Mutations in a minibinder for a heme NO-binding domain-containing protein

The target is a heme NO-binding domain-containing protein from Pseudomonadota, and the binder is a 72-residue minibinder.

Target sequence: MKGVVFTEFLDFVSEALGSDVADDIIDDADVPNGGAYTAVGTYPYTEMQALVTALSRRTGKPVPDLLTLFGRHLCRRFAVRYPEFFTVQTSLFDFLESVDAYIHREVHKLYPDAELPVFRLTRYGSDAIDLDYESCRPLEALAEGMIHGAADHFRQPVAIAKLRVEHPAGPFVRFSIKHAA

Starting binder sequence: QKISFVEFAKKAADRYIYEFRKKKKNDDDDDDKVIDRLEELKELLSDDDDNFLVVFFLFPAARVIFDKYFNQ

All structures and all effects on binding described here are computed predictions; none has been measured.

The first mutant carries V55L on the starting design, which serves as the parent sequence. The mutation is predicted to be harmless, with binding about the same, and the parent stays as it is. Residue 55 lies in the binder's third helix, where Val55 packs against the target's Ile103 and Phe119. Leu55 keeps Phe119 but no longer reaches Ile103. Both side chains are nonpolar and similar in size, which probably explains why so little changes.

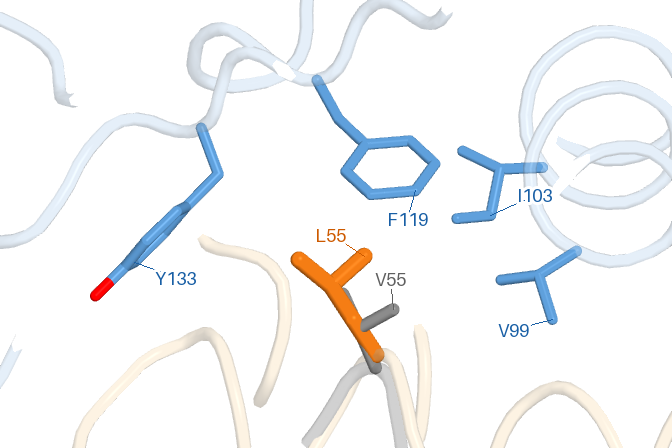
Close-up of V55L, with the old side chain in gray, the new one in orange and the target's Val99, Ile103, Phe119 and Tyr133 in blue. Each close-up shows one of several predicted models, with close polar atoms joined by dashes; the text goes by what most predictions agree on, which may be fewer bonds.

F57A, also in helix 3, is the next mutation. It is predicted to make no real difference, and the parent sequence is kept. Phe57 packs on the target's Leu74, Phe78 and Met146, whereas the much smaller Ala57 touches only Phe78. Elsewhere, the binder's Leu53 picks up a contact with Phe78, while Phe52, Val55 and Phe66 each lose one. Leu53 may cover part of the gap, but the contacts do not really explain why removing a large aromatic group costs so little.

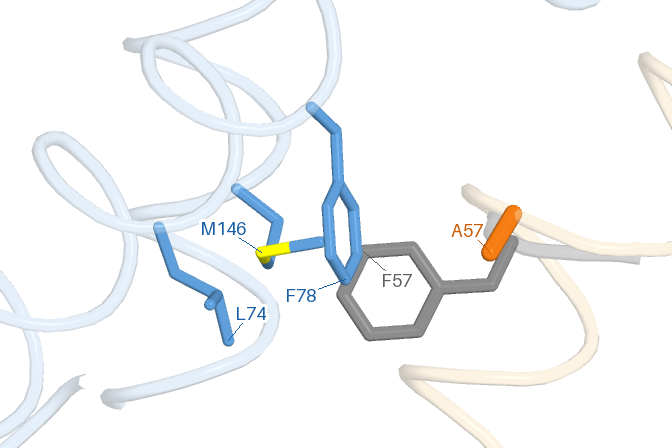
Close-up of F57A beside the target's Leu74, Phe78 and Met146.

The mutation R63E reverses a charge near the far end of helix 3. The mutant is predicted to bind about as tightly as the parent sequence, which is retained. Arg63 hydrogen-bonds to the target's Ser98 and packs on Ser98 and Tyr102, and Glu63 does exactly the same. Ser98 is polar but uncharged, so it can plausibly accommodate a side chain of either charge.

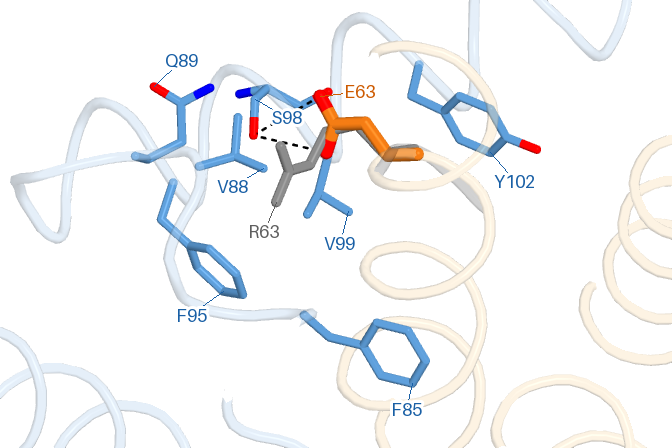
Close-up of R63E, with the target's Ser98 and Tyr102 among the residues drawn.

A12S places a hydroxyl group in helix 1. This mutation, too, is predicted to be neutral, and the parent sequence remains unchanged. Ala12 makes only light contact with the target's Tyr102 and Leu110, while Ser12 forms a hydrogen bond to Tyr102. In the same model, however, the binder's Tyr16 gives up its own hydrogen bond to Tyr102, Arg63 loses its bond to Ser98, and Phe66 no longer packs on Tyr102. The new polar contact is probably offset by these losses.

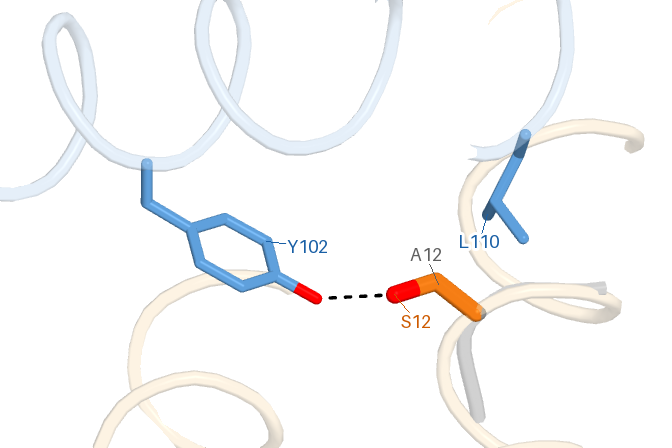
Close-up of A12S near the target's Tyr102 and Leu110.

In the L44F mutant, an aromatic ring replaces a leucine in helix 2. Binding is predicted to be about the same, so the mutation is not carried forward. Leu44 packs on the target's Val4, and so does Phe44. Away from the site, the side chain of the binder's Asp48 gains a hydrogen bond to the backbone of Met1 on the target, and Val55 loses Ile103. Since one nonpolar group replaces another against the same nonpolar neighbour, a small effect is unsurprising.

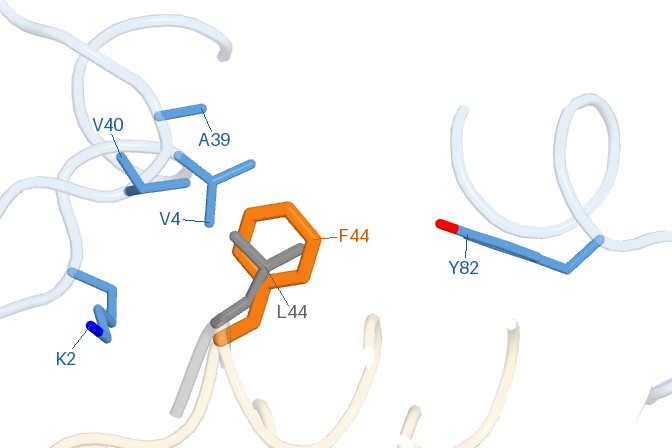
Close-up of L44F, with the target's Val4, Ala39 and Val40 among the residues drawn.

R37K exchanges one basic residue in helix 2 for another. The mutant is predicted to bind more tightly, and it becomes the new parent sequence. Arg37 packs on the target's Tyr82 and Phe85 and forms a salt bridge with Glu84. Lys37 preserves all of this, adds packing on Glu84, and makes a side-chain hydrogen bond to the backbone of Arg81. The binder's loop after helix 2 also shifts: Asp47 now packs on the target's Lys2, while Ser46 and Asp49 lose their contacts with that residue and Asp48 loses a backbone hydrogen bond to Arg137. A likely reason for the gain is that lysine keeps the positive charge facing Glu84 while finding an additional polar partner.

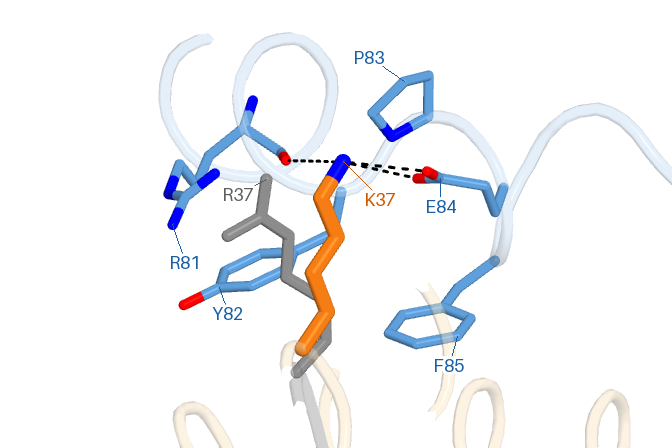
Close-up of R37K, with the target's Arg81, Tyr82, Glu84 and Phe85 among the residues drawn.

The next mutant combines N51K, at the start of helix 3, with F66H, near its end. Together they are predicted to be helpful, and both enter the parent sequence. Asn51 only grazes the target's Glu134; Lys51 packs on Tyr133 and its side chain hydrogen-bonds to the backbone of Glu134. Phe66 packs on Tyr102 and Glu106, and His66 holds the same two neighbours. Further away, the binder's Lys11 gains Leu110 and Asp49 gains Met1, whereas Phe57 loses Leu74. The longer, positively charged Lys51 may suit the surroundings of the acidic Glu134, but neither mutation is tested alone here, so the improvement cannot be assigned to one of them.

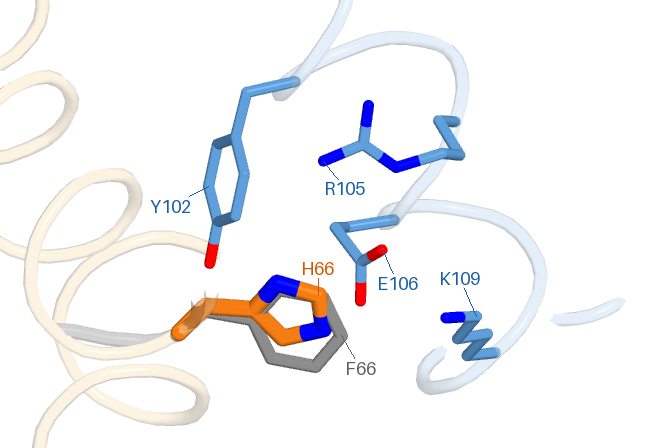
Close-up of F66H, with the target's Tyr102, Arg105, Glu106 and Lys109 drawn.

L53F enlarges a side chain in the first part of helix 3. It is predicted to be harmful, and the parent sequence stands. Leu53 packs on the target's Leu74 and Met146. Phe53 keeps both and adds Val5 and Leu142, so the local contacts alone would suggest the opposite result. The losses lie in the neighbouring loop, where the binder's Asp47 and Asp49 let go of Met1 and Asp49 also loses its salt bridge with Arg137. Perhaps the bulkier ring is accommodated only at the expense of that loop.

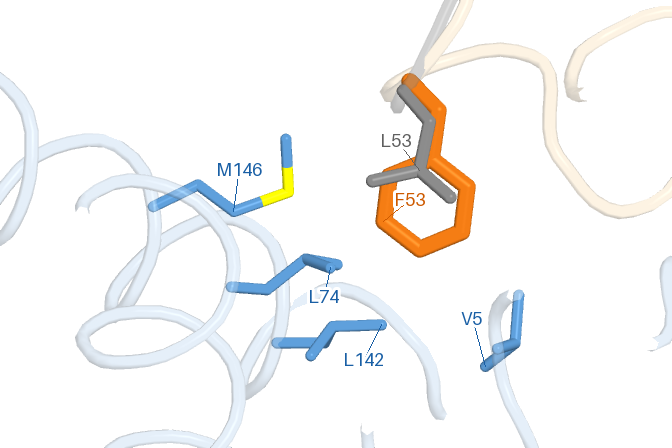
Close-up of L53F beside the target's Val5, Leu74, Leu142 and Met146.

Two mutations come together in the next mutant: E43L in helix 2 and F56I in helix 3. The pair is predicted to bind more weakly, and neither is kept. Residue 43 hydrogen-bonds through its backbone to the target's Lys2 before and after the change, and Leu43 adds packing on Val40. Phe56 packs on Cys75, Phe95, Met146, Ile147 and Ala150, of which Ile56 retains only Phe95 and Met146. The binder's Phe57, Arg63 and His66 also lose contacts with Met146, Ser98 and Tyr102 respectively, although Tyr16 gains a hydrogen bond to Glu106 and Phe52 gains Leu131. The smaller Ile56 probably fills this nonpolar region less well, but a contribution from E43L cannot be excluded.

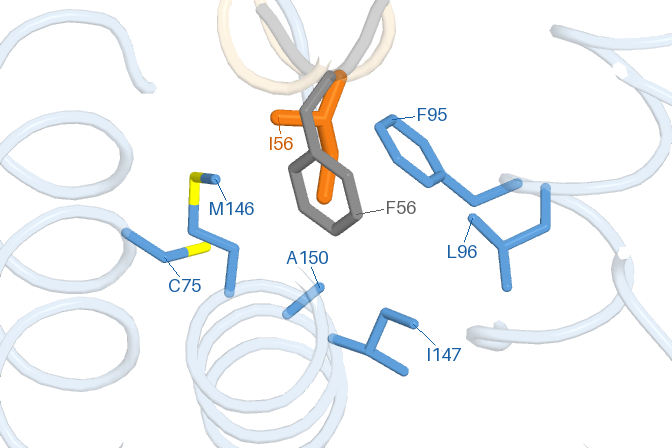
Close-up of F56I, with the target's Cys75, Phe95, Met146, Ile147 and Ala150 among the residues drawn.

V54L is a conservative-looking mutation in helix 3. It is predicted to be severely harmful, and the parent sequence is unchanged. Neither Val54 nor Leu54 makes a steady contact with the target. Around them, the binder's Phe56 exchanges Cys75 for Leu96, Phe52 loses a backbone hydrogen bond to Tyr133, and Arg63 loses its bond to Ser98. These shifts hardly account for so large a drop. One possibility is that the larger side chain fits poorly within the binder itself, which the interface contacts cannot show.

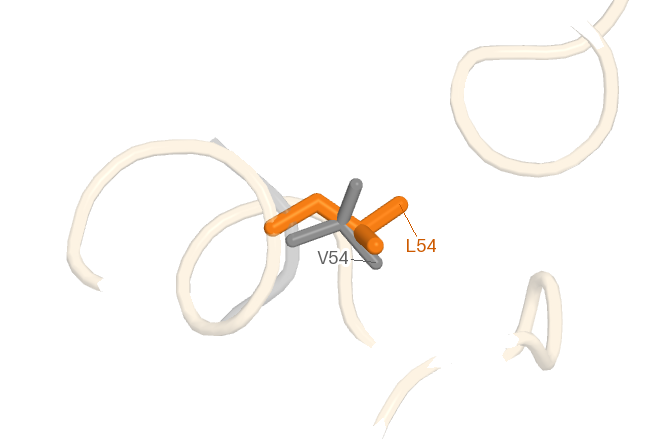
Close-up of V54L, where no target residue is near enough to be drawn.

The mutation I3M lies in the loop that leads into helix 1. The mutant is predicted to bind far more weakly than the parent sequence, which is retained. Ile3 packs on the target's Tyr111, Ala114 and Leu116, and its backbone pairs with that of Glu115. Met3 keeps only Tyr111. The backbone pairing with Glu115 disappears at residue 3 and also at Gln1, while Lys11 loses Leu110 and His66 loses its packing on Glu106. The combined loss of nonpolar packing and backbone hydrogen bonding is a plausible cause.

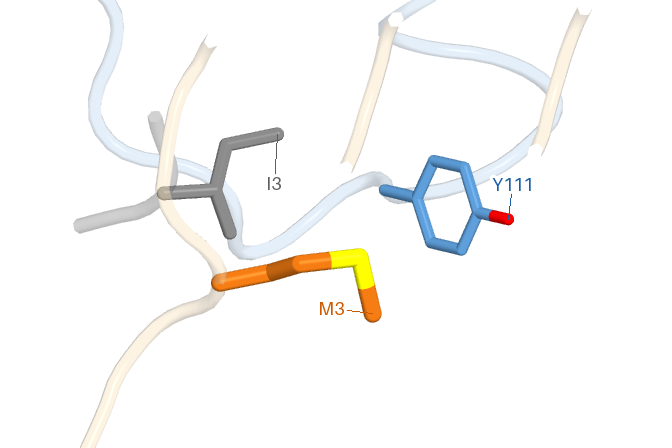
Close-up of I3M, with the old binder laid onto the new pose and the target's Tyr111 drawn.

With L53P, a proline takes the place of the leucine at position 53. A large loss of binding is predicted, and the mutation is rejected. Leu53 packs on the target's Leu74 and Met146; Pro53 gives up Leu74, keeps Met146 and gains Leu142 and Ala143. Other parts of the binder trade contacts as well: Phe5 reaches Tyr133 and Lys51 reaches Tyr45 and Leu139, but Lys11 loses Leu110, Val34 loses Phe85 and Leu44 loses Ala39. The contacts do not explain the size of the effect, though proline's rigid ring may alter how the helix sits.

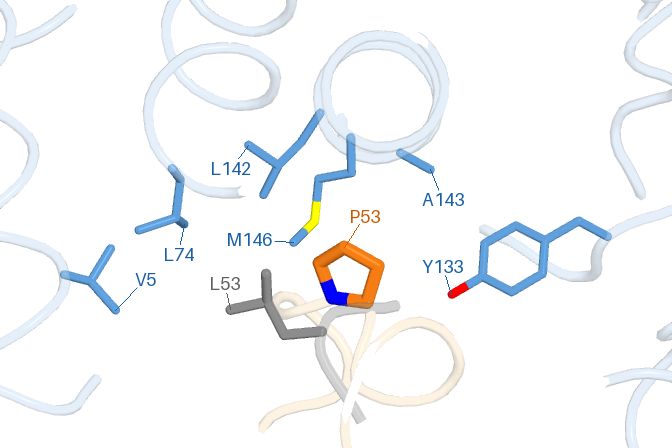
Close-up of L53P, with the target's Leu74, Leu142, Ala143 and Met146 among the residues drawn.

F52D replaces an aromatic residue near the start of helix 3 with an acidic one. The mutation is predicted to be helpful, and the mutant becomes the parent sequence. Phe52 packs on the target's Tyr133, Ala143, Met146 and Ile147 and makes a backbone hydrogen bond to Tyr133. Asp52 touches only Tyr133, packing on it and hydrogen-bonding to it. Nearby, the side chain of the binder's Asp49 gains a hydrogen bond to the backbone of Met1 but loses its salt bridge with Arg137, Asp50 gains Lys2, and Val55 gains Tyr133; Leu45 loses Phe78 and Lys51 loses its packing on Tyr133. The polar Asp52 probably suits the hydroxyl-bearing Tyr133, even though much nonpolar contact is given up.

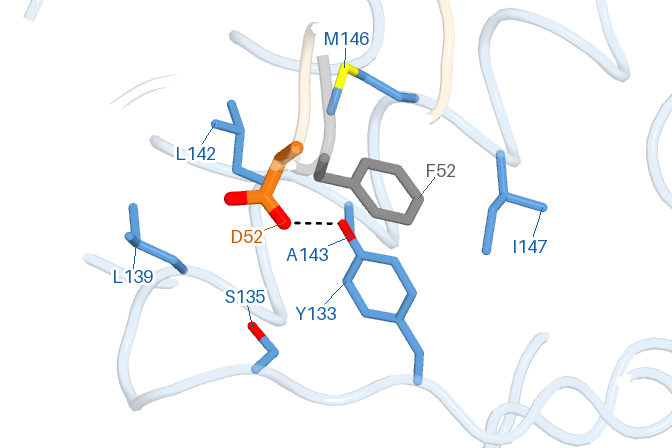
Close-up of F52D, with the target's Tyr133, Ala143, Met146 and Ile147 among the residues drawn.

The mutation K11L removes a positive charge from helix 1. It is predicted to be strongly harmful, and the parent sequence is kept. Lys11 packs on the target's Leu110 and Tyr111, while Leu11 packs on Val107 and Tyr111. The neighbouring Phe8 changes partners, losing Glu106 and Leu110 and gaining His104 and Leu116. The binder's Lys2 loses Pro117, and Phe5 gains Tyr133. This looks like a rearrangement of helix 1 rather than a simple loss, and the contacts do not settle why it should cost so much.

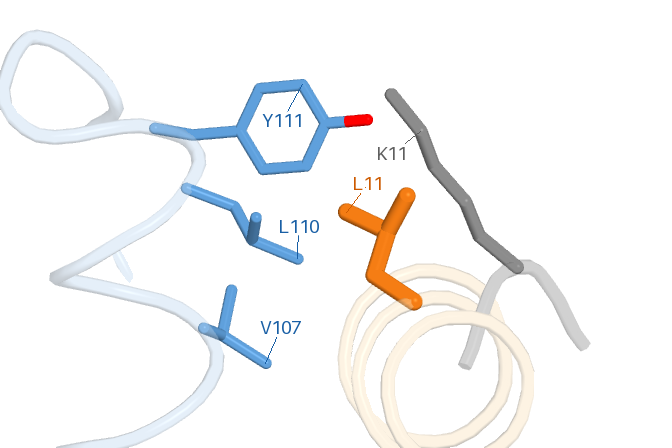
Close-up of K11L beside the target's Val107, Leu110 and Tyr111.

The following mutant carries L41F in helix 2 and H66Y in helix 3. Its binding is predicted to be far weaker, and both mutations are dropped. Leu41 packs on the target's Phe78, Tyr82 and Phe85, and Phe41 loses the first of these. His66 packs on Tyr102 and Glu106 and hydrogen-bonds to Glu106; Tyr66 still packs on Glu106, but its hydrogen bond goes to Lys109 instead. The binder's Arg15 and Tyr16 gain contacts with Leu110 and Glu106, while Lys2, Val34 and Glu40 lose packing on Glu115, Phe85 and Tyr82. Losing the polar link from His66 to Glu106 may matter, but the two mutations cannot be separated.

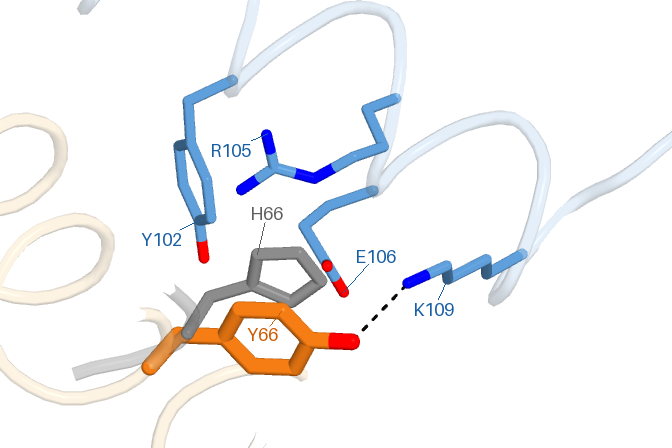
Close-up of H66Y, with the target's Tyr102, Arg105, Glu106 and Lys109 drawn.

D52L and P60A, both in helix 3, are introduced together. The double mutant is predicted to bind far more weakly, leaving the parent sequence in place. Asp52 hydrogen-bonds to the target's Tyr133 and packs on it; Leu52 only packs. Pro60 touches Phe95 and Val99, and the smaller Ala60 keeps only Phe95. Elsewhere the binder's Phe5 and Phe8 gain Val118 and Leu116, but Val34 loses Phe85, Leu41 loses Phe78 and Asp47 loses its hydrogen bond to the backbone of Met1. The missing polar contact with Tyr133 is a reasonable suspect, with the share due to P60A unknown.

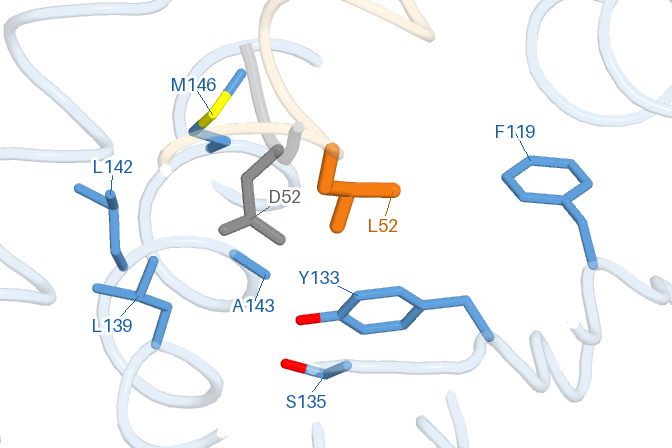
Close-up of D52L, with the target's Tyr133, Leu139, Leu142 and Met146 among the residues drawn.

I3Y puts a large aromatic residue at position 3. This mutation is predicted to be harmful, and the parent sequence survives. Ile3 packs on the target's Tyr111, Ala114 and Leu116, whereas Tyr3 holds only Ala114. The backbone pairing with Glu115 remains intact this time. The binder's Lys2 loses Pro117, and Phe8 loses Glu106 and Leu110. Tyrosine is probably too large to settle among the nonpolar neighbours that the isoleucine fits.

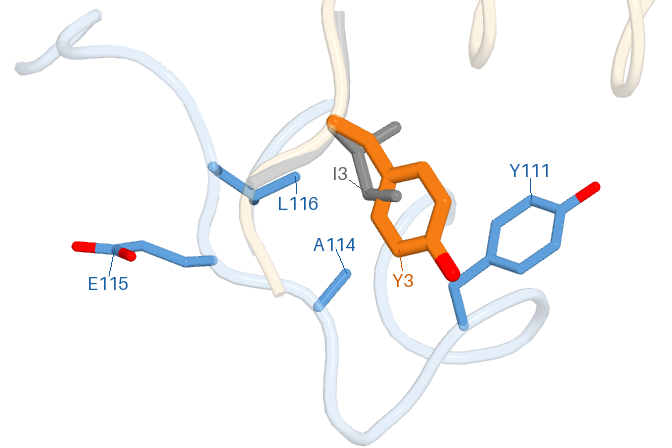
Close-up of I3Y beside the target's Tyr111, Ala114, Glu115 and Leu116.

D47E lengthens an acidic side chain in the loop between helices 2 and 3. The mutant is predicted to bind about as tightly as the parent sequence, which is not replaced. Asp47 packs on the target's Met1 and Lys2 and hydrogen-bonds through its side chain to the backbone of Met1. Glu47 loses that bond but keeps the packing and adds Thr42. The binder's Asp49 also loses its hydrogen bond to the backbone of Met1, and Val34 loses Glu84. The negative charge beside Lys2 is preserved, which may be why the change is tolerated.

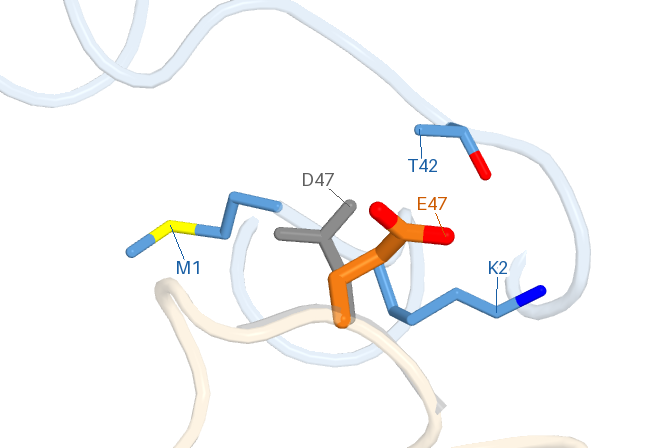
Close-up of D47E beside the target's Met1, Lys2 and Thr42.

The best design overall is therefore the F52D mutant, which combines R37K, N51K, F66H and F52D. It is predicted to bind far more tightly than the starting design.

Final binder sequence: QKISFVEFAKKAADRYIYEFRKKKKNDDDDDDKVIDKLEELKELLSDDDDKDLVVFFLFPAARVIHDKYFNQ

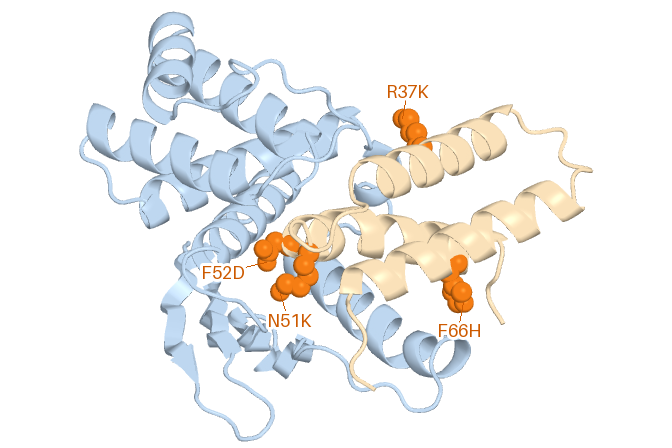
The whole final complex, with the target in pale blue, the binder in pale orange and the side chains that differ from the starting design as orange spheres.

Taken together, the predictions favor a binder that matches nonpolar side chains to the target's greasy surfaces and places polar ones where a partner is available. At position 3, isoleucine is preferred: it packs on Tyr111, Ala114 and Leu116 beside a backbone pairing with Glu115, and both methionine and tyrosine are predicted to be worse. Position 53 favors leucine against Leu74, since phenylalanine and proline both weaken predicted binding. Position 37 calls for a basic side chain near Glu84, with lysine favored over arginine. At position 52, aspartate facing Tyr133 is favored over phenylalanine; leucine also fares badly there, though only alongside P60A.

Other preferences are less certain. Lys51 and His66 arrive together, so their separate merits are unknown, and the poor result for Tyr66 comes with L41F. Keeping Phe56, Leu41 and Pro60 on their nonpolar neighbours seems prudent, but each is tested only as part of a pair. Lys11 and Val54 are best left alone, as replacing either with leucine is predicted to be very costly for reasons the contacts do not reveal. By contrast, the single mutations at positions 12, 44, 47, 55, 57 and 63 are predicted to be harmless in the parents where they are tested. What to avoid, then, is extra bulk at positions 3 and 53, loss of the polar contact at position 52, and the assumption that more contacts, or a residue's distance from the target, guarantee a safe change.